Design review of a minibinder against a flavodoxin-like protein

The target is a flavodoxin-like domain-containing protein from Acetobacteraceae. Its sequence, which may cover just one domain, is: MRTLVVYYSRTGTTERIARMLAAEFGADMERIRCPGCGPGGRGLLRTILIALGLIEPPISSAAYDPATYDLVLVGTPVWAWSAAAPVRLWLRREARNLPEYAIFATAGGSSFRRAFAAIETLAGKPPRATLGLSAEAICSGRDHLATLRFSEALRPAHQRLFA

The starting design is a helical minibinder of 91 residues: GGGDILEEMEEILELIKKILGVDNKKANKLVKEFMKRAKKIEKAIEKGKEKKALKLKKDLLDFLEDIEEKEKDKKIRLVVAAMEALIIMAF

Co-folded model of the target and the binder:
Amino acid sequence: MRTLVVYYSRTGTTERIARMLAAEFGADMERIRCPGCGPGGRGLLRTILIALGLIEPPISSAAYDPATYDLVLVGTPVWAWSAAAPVRLWLRREARNLPEYAIFATAGGSSFRRAFAAIETLAGKPPRATLGLSAEAICSGRDHLATLRFSEALRPAHQRLFA
Amino acid sequence: GGGDILEEMEEILELIKKILGVDNKKANKLVKEFMKRAKKIEKAIEKGKEKKALKLKKDLLDFLEDIEEKEKDKKIRLVVAAMEALIIMAF
């Protein structure tokens, strides 16, 4: 099963989960880049306006074509209770080429529902599975088991028998 | 000098209220409560109390989520969303 992990990560938390999932699937990885979304880019005000969807920053991500994969794992931090702007902008560009997909999200709090709904709306179809990881869950070490369960639910039945 | 994160947060929230055209008693009370809680988080960080800072951050994010879920005014919900984003981006 050819798998692609596409993600945005501001501080590395989402990227750590992306690496764990990529290892589980032998997946290619694509980081969505958003220079204007970082703390050193345009100051805190601009970052908040981006998070609220009031302005749109440029993004780049061109290494891989999602249409050539069987499964895409879409990874995002939660911003303003939604998917981060870089992920939403990527989906607006790539939804027509998106095969079956699943979502993983990281958050300071414990609410993921609206972020998952935002991604589903942009993708135009339901995800195969969703994973939400709070900062508390990650700090307590619960992220490892949660990512394994998420990965197992996504594997084809014959591969699950050998895992 | 310049660069007090709490002062910057409050300035940003006042500007967001102007941009959204929401300047009312409810929005003002929310900003005051947010700044009170954000100050406690900063103090815990400055004292090196990492577990306390994380708990206060989680408590504030839960408080903001509860308000956002119950609030009928879209503009107030956006102010609360800005508060969530500020905490995530600054702390």

The site on the target includes a largely hydrophobic helix bearing L44, L45, T47, I48, A51 and L52, and a loop bearing W79, A80 and W81. Around these lie R10, the loop from G108 to S111, R114, and a helix with A135, E136 and C139. The binder faces the site with its first, third and fourth helices. All structures and outcomes here come from computation, and none has been measured.

The first candidate combines E65K and A82Q. Binder E65, in helix 3, lies against target W81 and hydrogen bonds to S111, while binder A82, in helix 4, touches target L52. For this variant, we'd expect binding to be far weaker than the starting design's. No reliable bound arrangement emerges, so there are no new contacts to read. Reversing a charge near target R114 or crowding the hydrophobic helix with glutamine could each be responsible. Neither swap is kept.

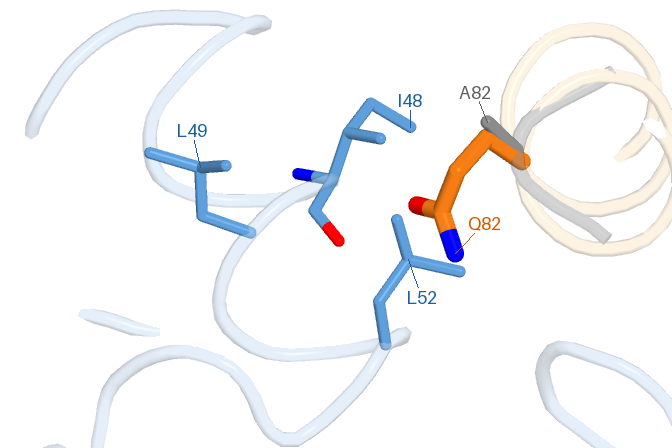
Binder swap A82Q is laid onto the earlier design's pose, with the old side chain in gray, the new one in orange and target I48, L49 and L52 in blue. Only one of the repeated predictions is pictured each time, with dashes for its possible hydrogen bonds; the text goes by what most predictions agree on, which may be fewer bonds.

The next swap is M89F in helix 4, where the methionine rests on target R10, T47 and W79. Against the target, M89F makes for a better predicted binder. The phenylalanine keeps those partners and adds A51, probably because a broad, rigid ring fills the space more fully than a flexible chain. Binder helix 3 also picks up target G109, E136 and C139, while some packing on L45 and W81 goes. This becomes the best design so far.

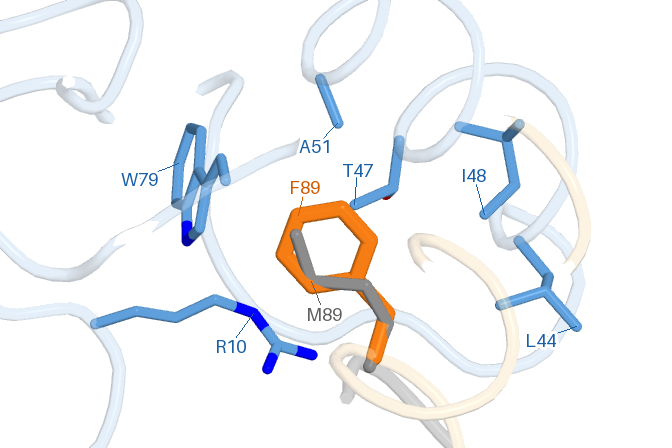
Binder swap M89F is shown with target R10, L44, T47, I48, A51 and W79.

Another candidate pairs E50R with A81F. Binder E50, in helix 3, only grazes target C139, and binder A81, in helix 4, sits against target W81. Should the binder carry both, its affinity is predicted to fall sharply. The arginine now packs against C139, and the phenylalanine reaches L52, A80 and W81, but binder K58 loses target E136 and binder A85 loses target I48. The added bulk may shift how the helices sit, though neither swap can be singled out. Both are dropped.

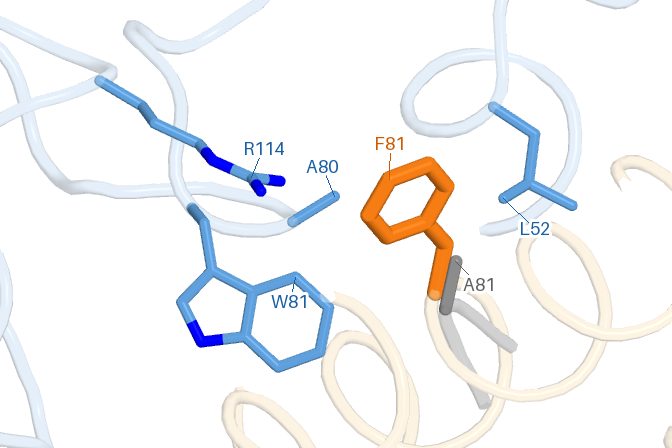
Binder swap A81F is shown with target L52, A80, W81 and R114.

E8G and E68L come next. Binder E8, in helix 1, touches target L44, and binder E68, in helix 3, lies on target W81 and forms a salt bridge with R114. With these swaps, the modelled affinity falls far below that of the best design so far. The glycine has no lasting contact, and the leucine keeps W81 but cannot pair with R114. Binder E65 and E69 take up salt bridges to that arginine without rescuing the design. Losing the original bridge may be costly, as may putting a flexible glycine in a helix.

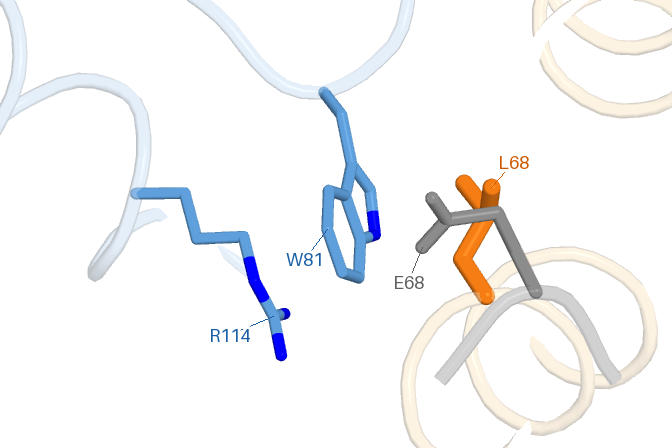
Binder swap E68L is shown with target W81 and R114.

E84L replaces a helix 4 glutamate that packs against target A80 and W81 and hydrogen bonds to the A80 backbone. For this variant, we'd expect binding to be far weaker than that of the best design so far. The binder no longer settles convincingly on the target. A plausible reason is that a bulky, branched hydrocarbon fits poorly against the loop's polar backbone. The glutamate stays.

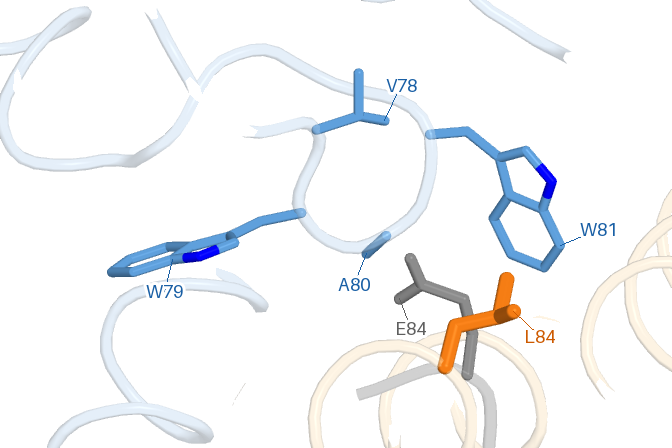
Binder swap E84L is shown with target V78, W79, A80 and W81.

The following candidate carries E8S and L64F. Binder E8 leans on target L44, while binder L64, in helix 3, just brushes target W81. Against the target, the pair makes for an essentially unchanged binder in the prediction, and it is not kept. The serine has no stable partner, the phenylalanine still only brushes W81, and other contacts come and go. Unless the swaps offset each other, the contact made by E8 is dispensable.

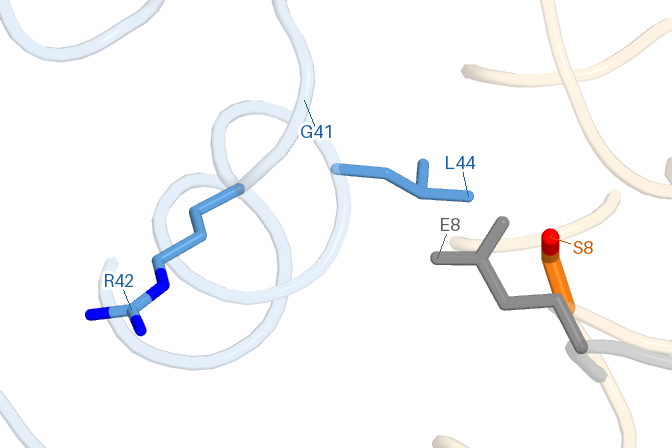
Binder swap E8S is shown with target G41, R42 and L44.

E50V is then combined with I88M. Binder E50 skims target C139, and binder I88, in helix 4, rests on target W79. Should the binder carry these swaps, its affinity is expected to fall. The valine makes no lasting contact, the methionine trades W79 for G108, and binder D62 loses its hydrogen bonding to target S110. Those losses could explain the decline, but the share of each swap is unknown. Neither goes forward.

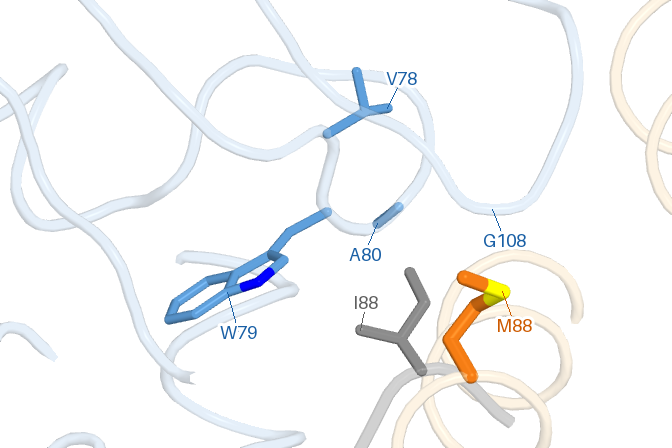
Binder swap I88M is shown with target V78, W79, A80 and G108.

E84S returns to the glutamate that touches target A80 and W81 and bonds to the A80 backbone. With E84S, the predicted affinity of the binder for the target rises. The serine packs against W81 without that hydrogen bond, and binder A81 eases off W81, so the contacts alone do not explain the gain. Taken with E84L, it suggests that this spot prefers a small polar group, perhaps because it avoids both crowding and burying a charge. The best design so far now carries M89F and E84S.

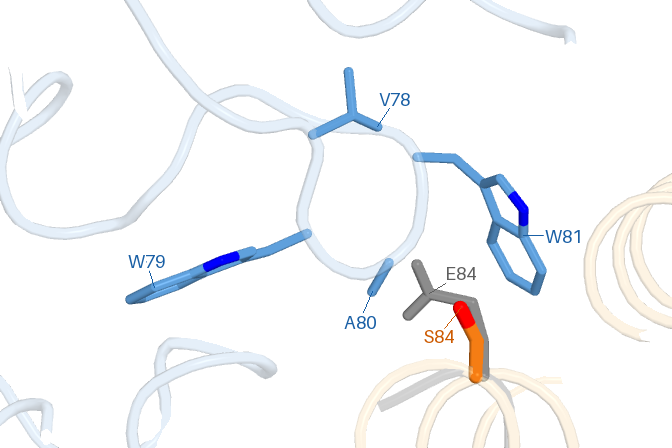
Binder swap E84S is shown with target V78, W79, A80 and W81.

The next candidate joins I12S and L54I. Binder I12, in helix 1, contacts target L44 and L45, and binder L54, in helix 3, contacts target C139. For this variant, we'd expect binding to be stronger than that of the best design so far. The isoleucine at 54 spreads across A135, E136 and C139. The serine only grazes the hydrophobic helix, but binder I16 now meets target L45 and I48, and binder A82 meets I48. A smaller residue at 12 may let its neighbors settle closer, though either swap could supply the gain. Both are carried forward.

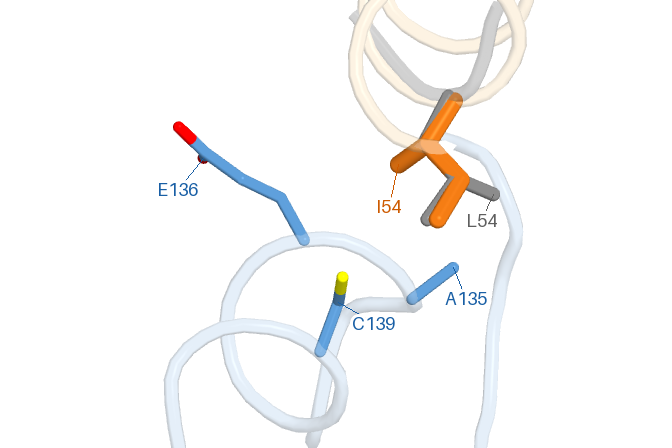
Binder swap L54I is shown with target A135, E136 and C139.

L86A shortens a helix 4 leucine that lies against target L44 and I48. This makes for a binder predicted to be about as good as before, and the leucine stays. The alanine holds I48 and gives up L44, while the backbone hydrogen bond to target R10 passes from binder I88 to F89. The leucine's extra reach appears to add little.

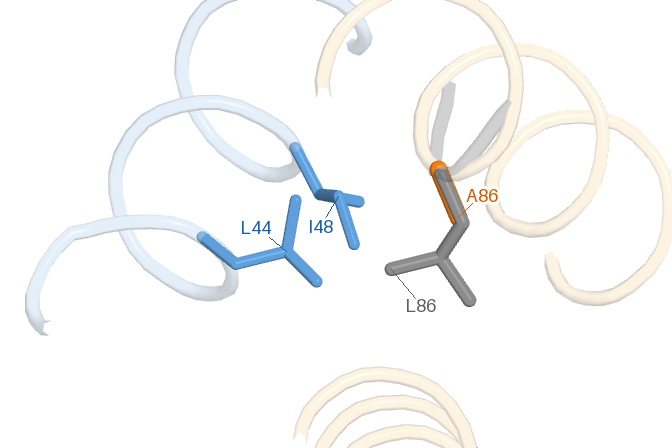
Binder swap L86A is shown with target L44 and I48.

K58G removes a helix 3 side chain that lightly touches target G108, G109, S110 and E136. Should the binder carry K58G, its computed affinity will hold steady. The glycine still grazes G108 and G109, and binder E69 gains a salt bridge with target R113. The lysine probably contributes little to the interface, and the swap is not adopted.

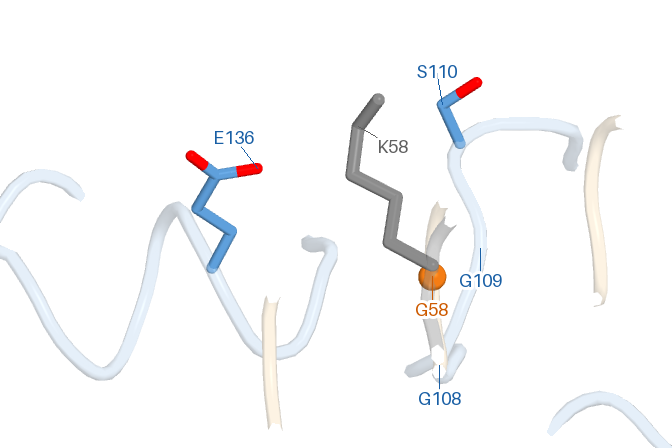
Binder swap K58G is shown with target G108, G109, S110 and E136.

A82L enlarges the helix 4 alanine that now sits against target I48. With A82L, the modelled affinity falls, so the alanine remains. The leucine also touches I48, but binder I16 loses its hold on that residue. The larger side chain likely displaces a neighbor without finding a new partner, which would also fit the earlier candidate containing A82Q.

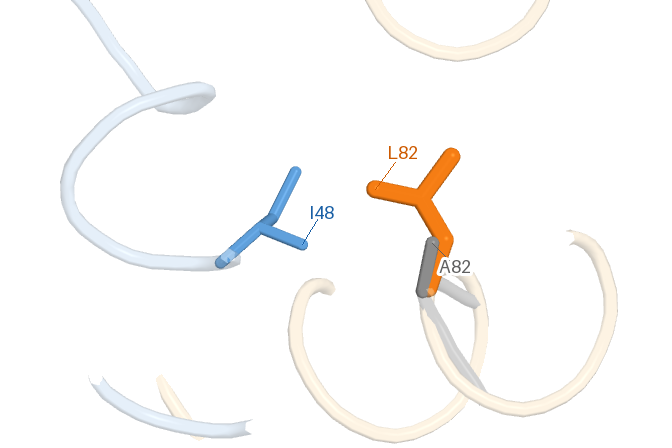
Binder swap A82L is shown with target I48.

K58G appears again, now with V80I. Binder K58 skims the target's G108 to S110 stretch and E136, and binder V80, in helix 4, is in slight contact with target W81. For this variant, we'd expect binding on par with the best design so far. Both new residues remain at the fringe, which probably explains the result, although binder D62 gains packing on target G109 and binder E69 pairs with target R113. Neither swap is retained.

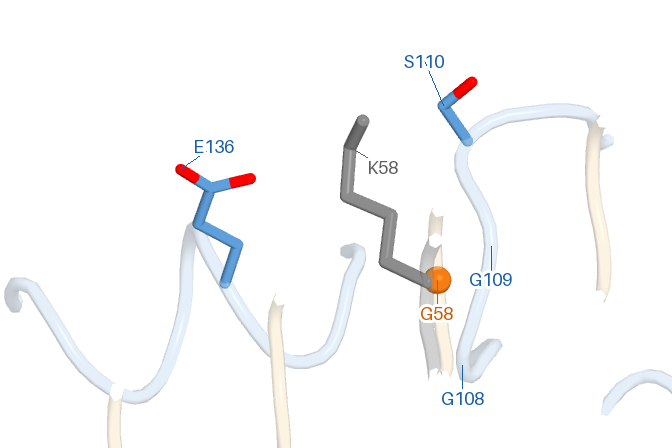
Binder swap K58G, from the paired candidate, is shown with target G108, G109, S110 and E136.

I88T alters the isoleucine that rests on target W79 and hydrogen bonds through its backbone to R10. Against the target, it makes for a binder with about the same predicted affinity, and it is not kept. The threonine only brushes R10, V78 and W79, while the backbone of binder F89 takes over the bond to R10. That handover may cushion the loss of packing.

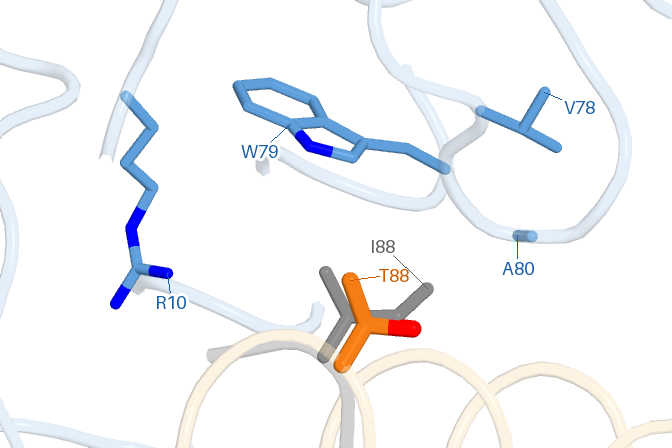
Binder swap I88T is shown with target R10, V78, W79 and A80.

A81K replaces an alanine that now only grazes target L52, A80 and W81. Should the binder carry A81K, its affinity is expected to stay about where it is. The lysine lies along L52 and W81, and binder E69 bridges to target R113. The new packing may be offset by the cost of confining a long, charged side chain. The swap is left out.

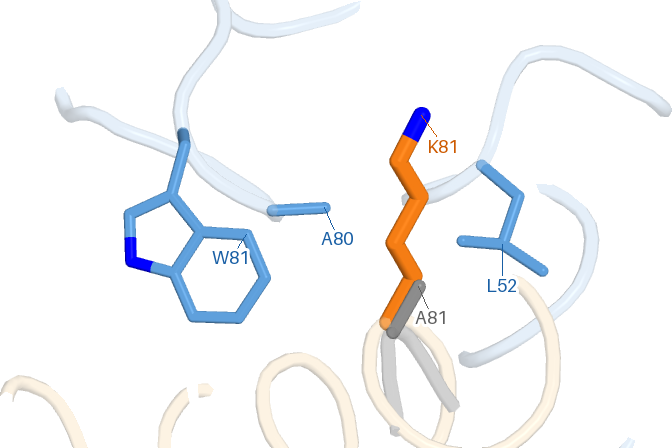
Binder swap A81K is shown with target L52, A80 and W81.

The best design overall carries I12S, L54I, E84S and M89F. Its interface is modelled with confidence, and it is predicted to bind far better than the start. Its sequence is: GGGDILEEMEESLELIKKILGVDNKKANKLVKEFMKRAKKIEKAIEKGKEKKAIKLKKDLLDFLEDIEEKEKDKKIRLVVAAMSALIIFAF

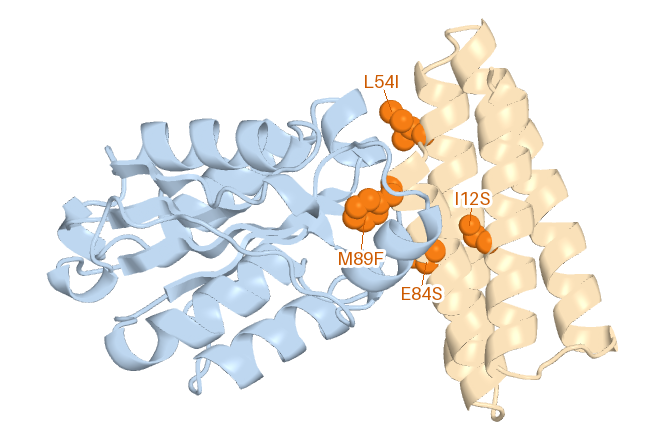
The whole final complex is shown with the target in pale blue, the binder in pale orange and the side chains that differ from the start as orange spheres.

The predictions favor an aromatic ring at binder position 89, against target R10, T47, A51 and W79, and a small polar residue at 84, beside target W81. Each rests on a single swap. They also favor serine at 12 together with isoleucine at 54, a combination in which binder I16 covers target L45 and I48 and binder I54 covers target A135, E136 and C139. The favored design keeps E65 and E68 around target W81, bonding to S111 and R114 respectively, and D62 bonding to target S110, although no swap isolates these acidic residues.

The predictions argue against leucine at binder position 84 and added bulk at 82. E65K, E68L, E8G, A81F, I88M and the swaps at 50 deserve caution, but each appears only as part of a pair. Binder positions 58, 80, 81, 86 and 88 each accept at least one change with little computed effect. Extra contacts alone do not reliably raise predicted affinity, and this target seems to prefer side chains that fit without pushing their neighbors away.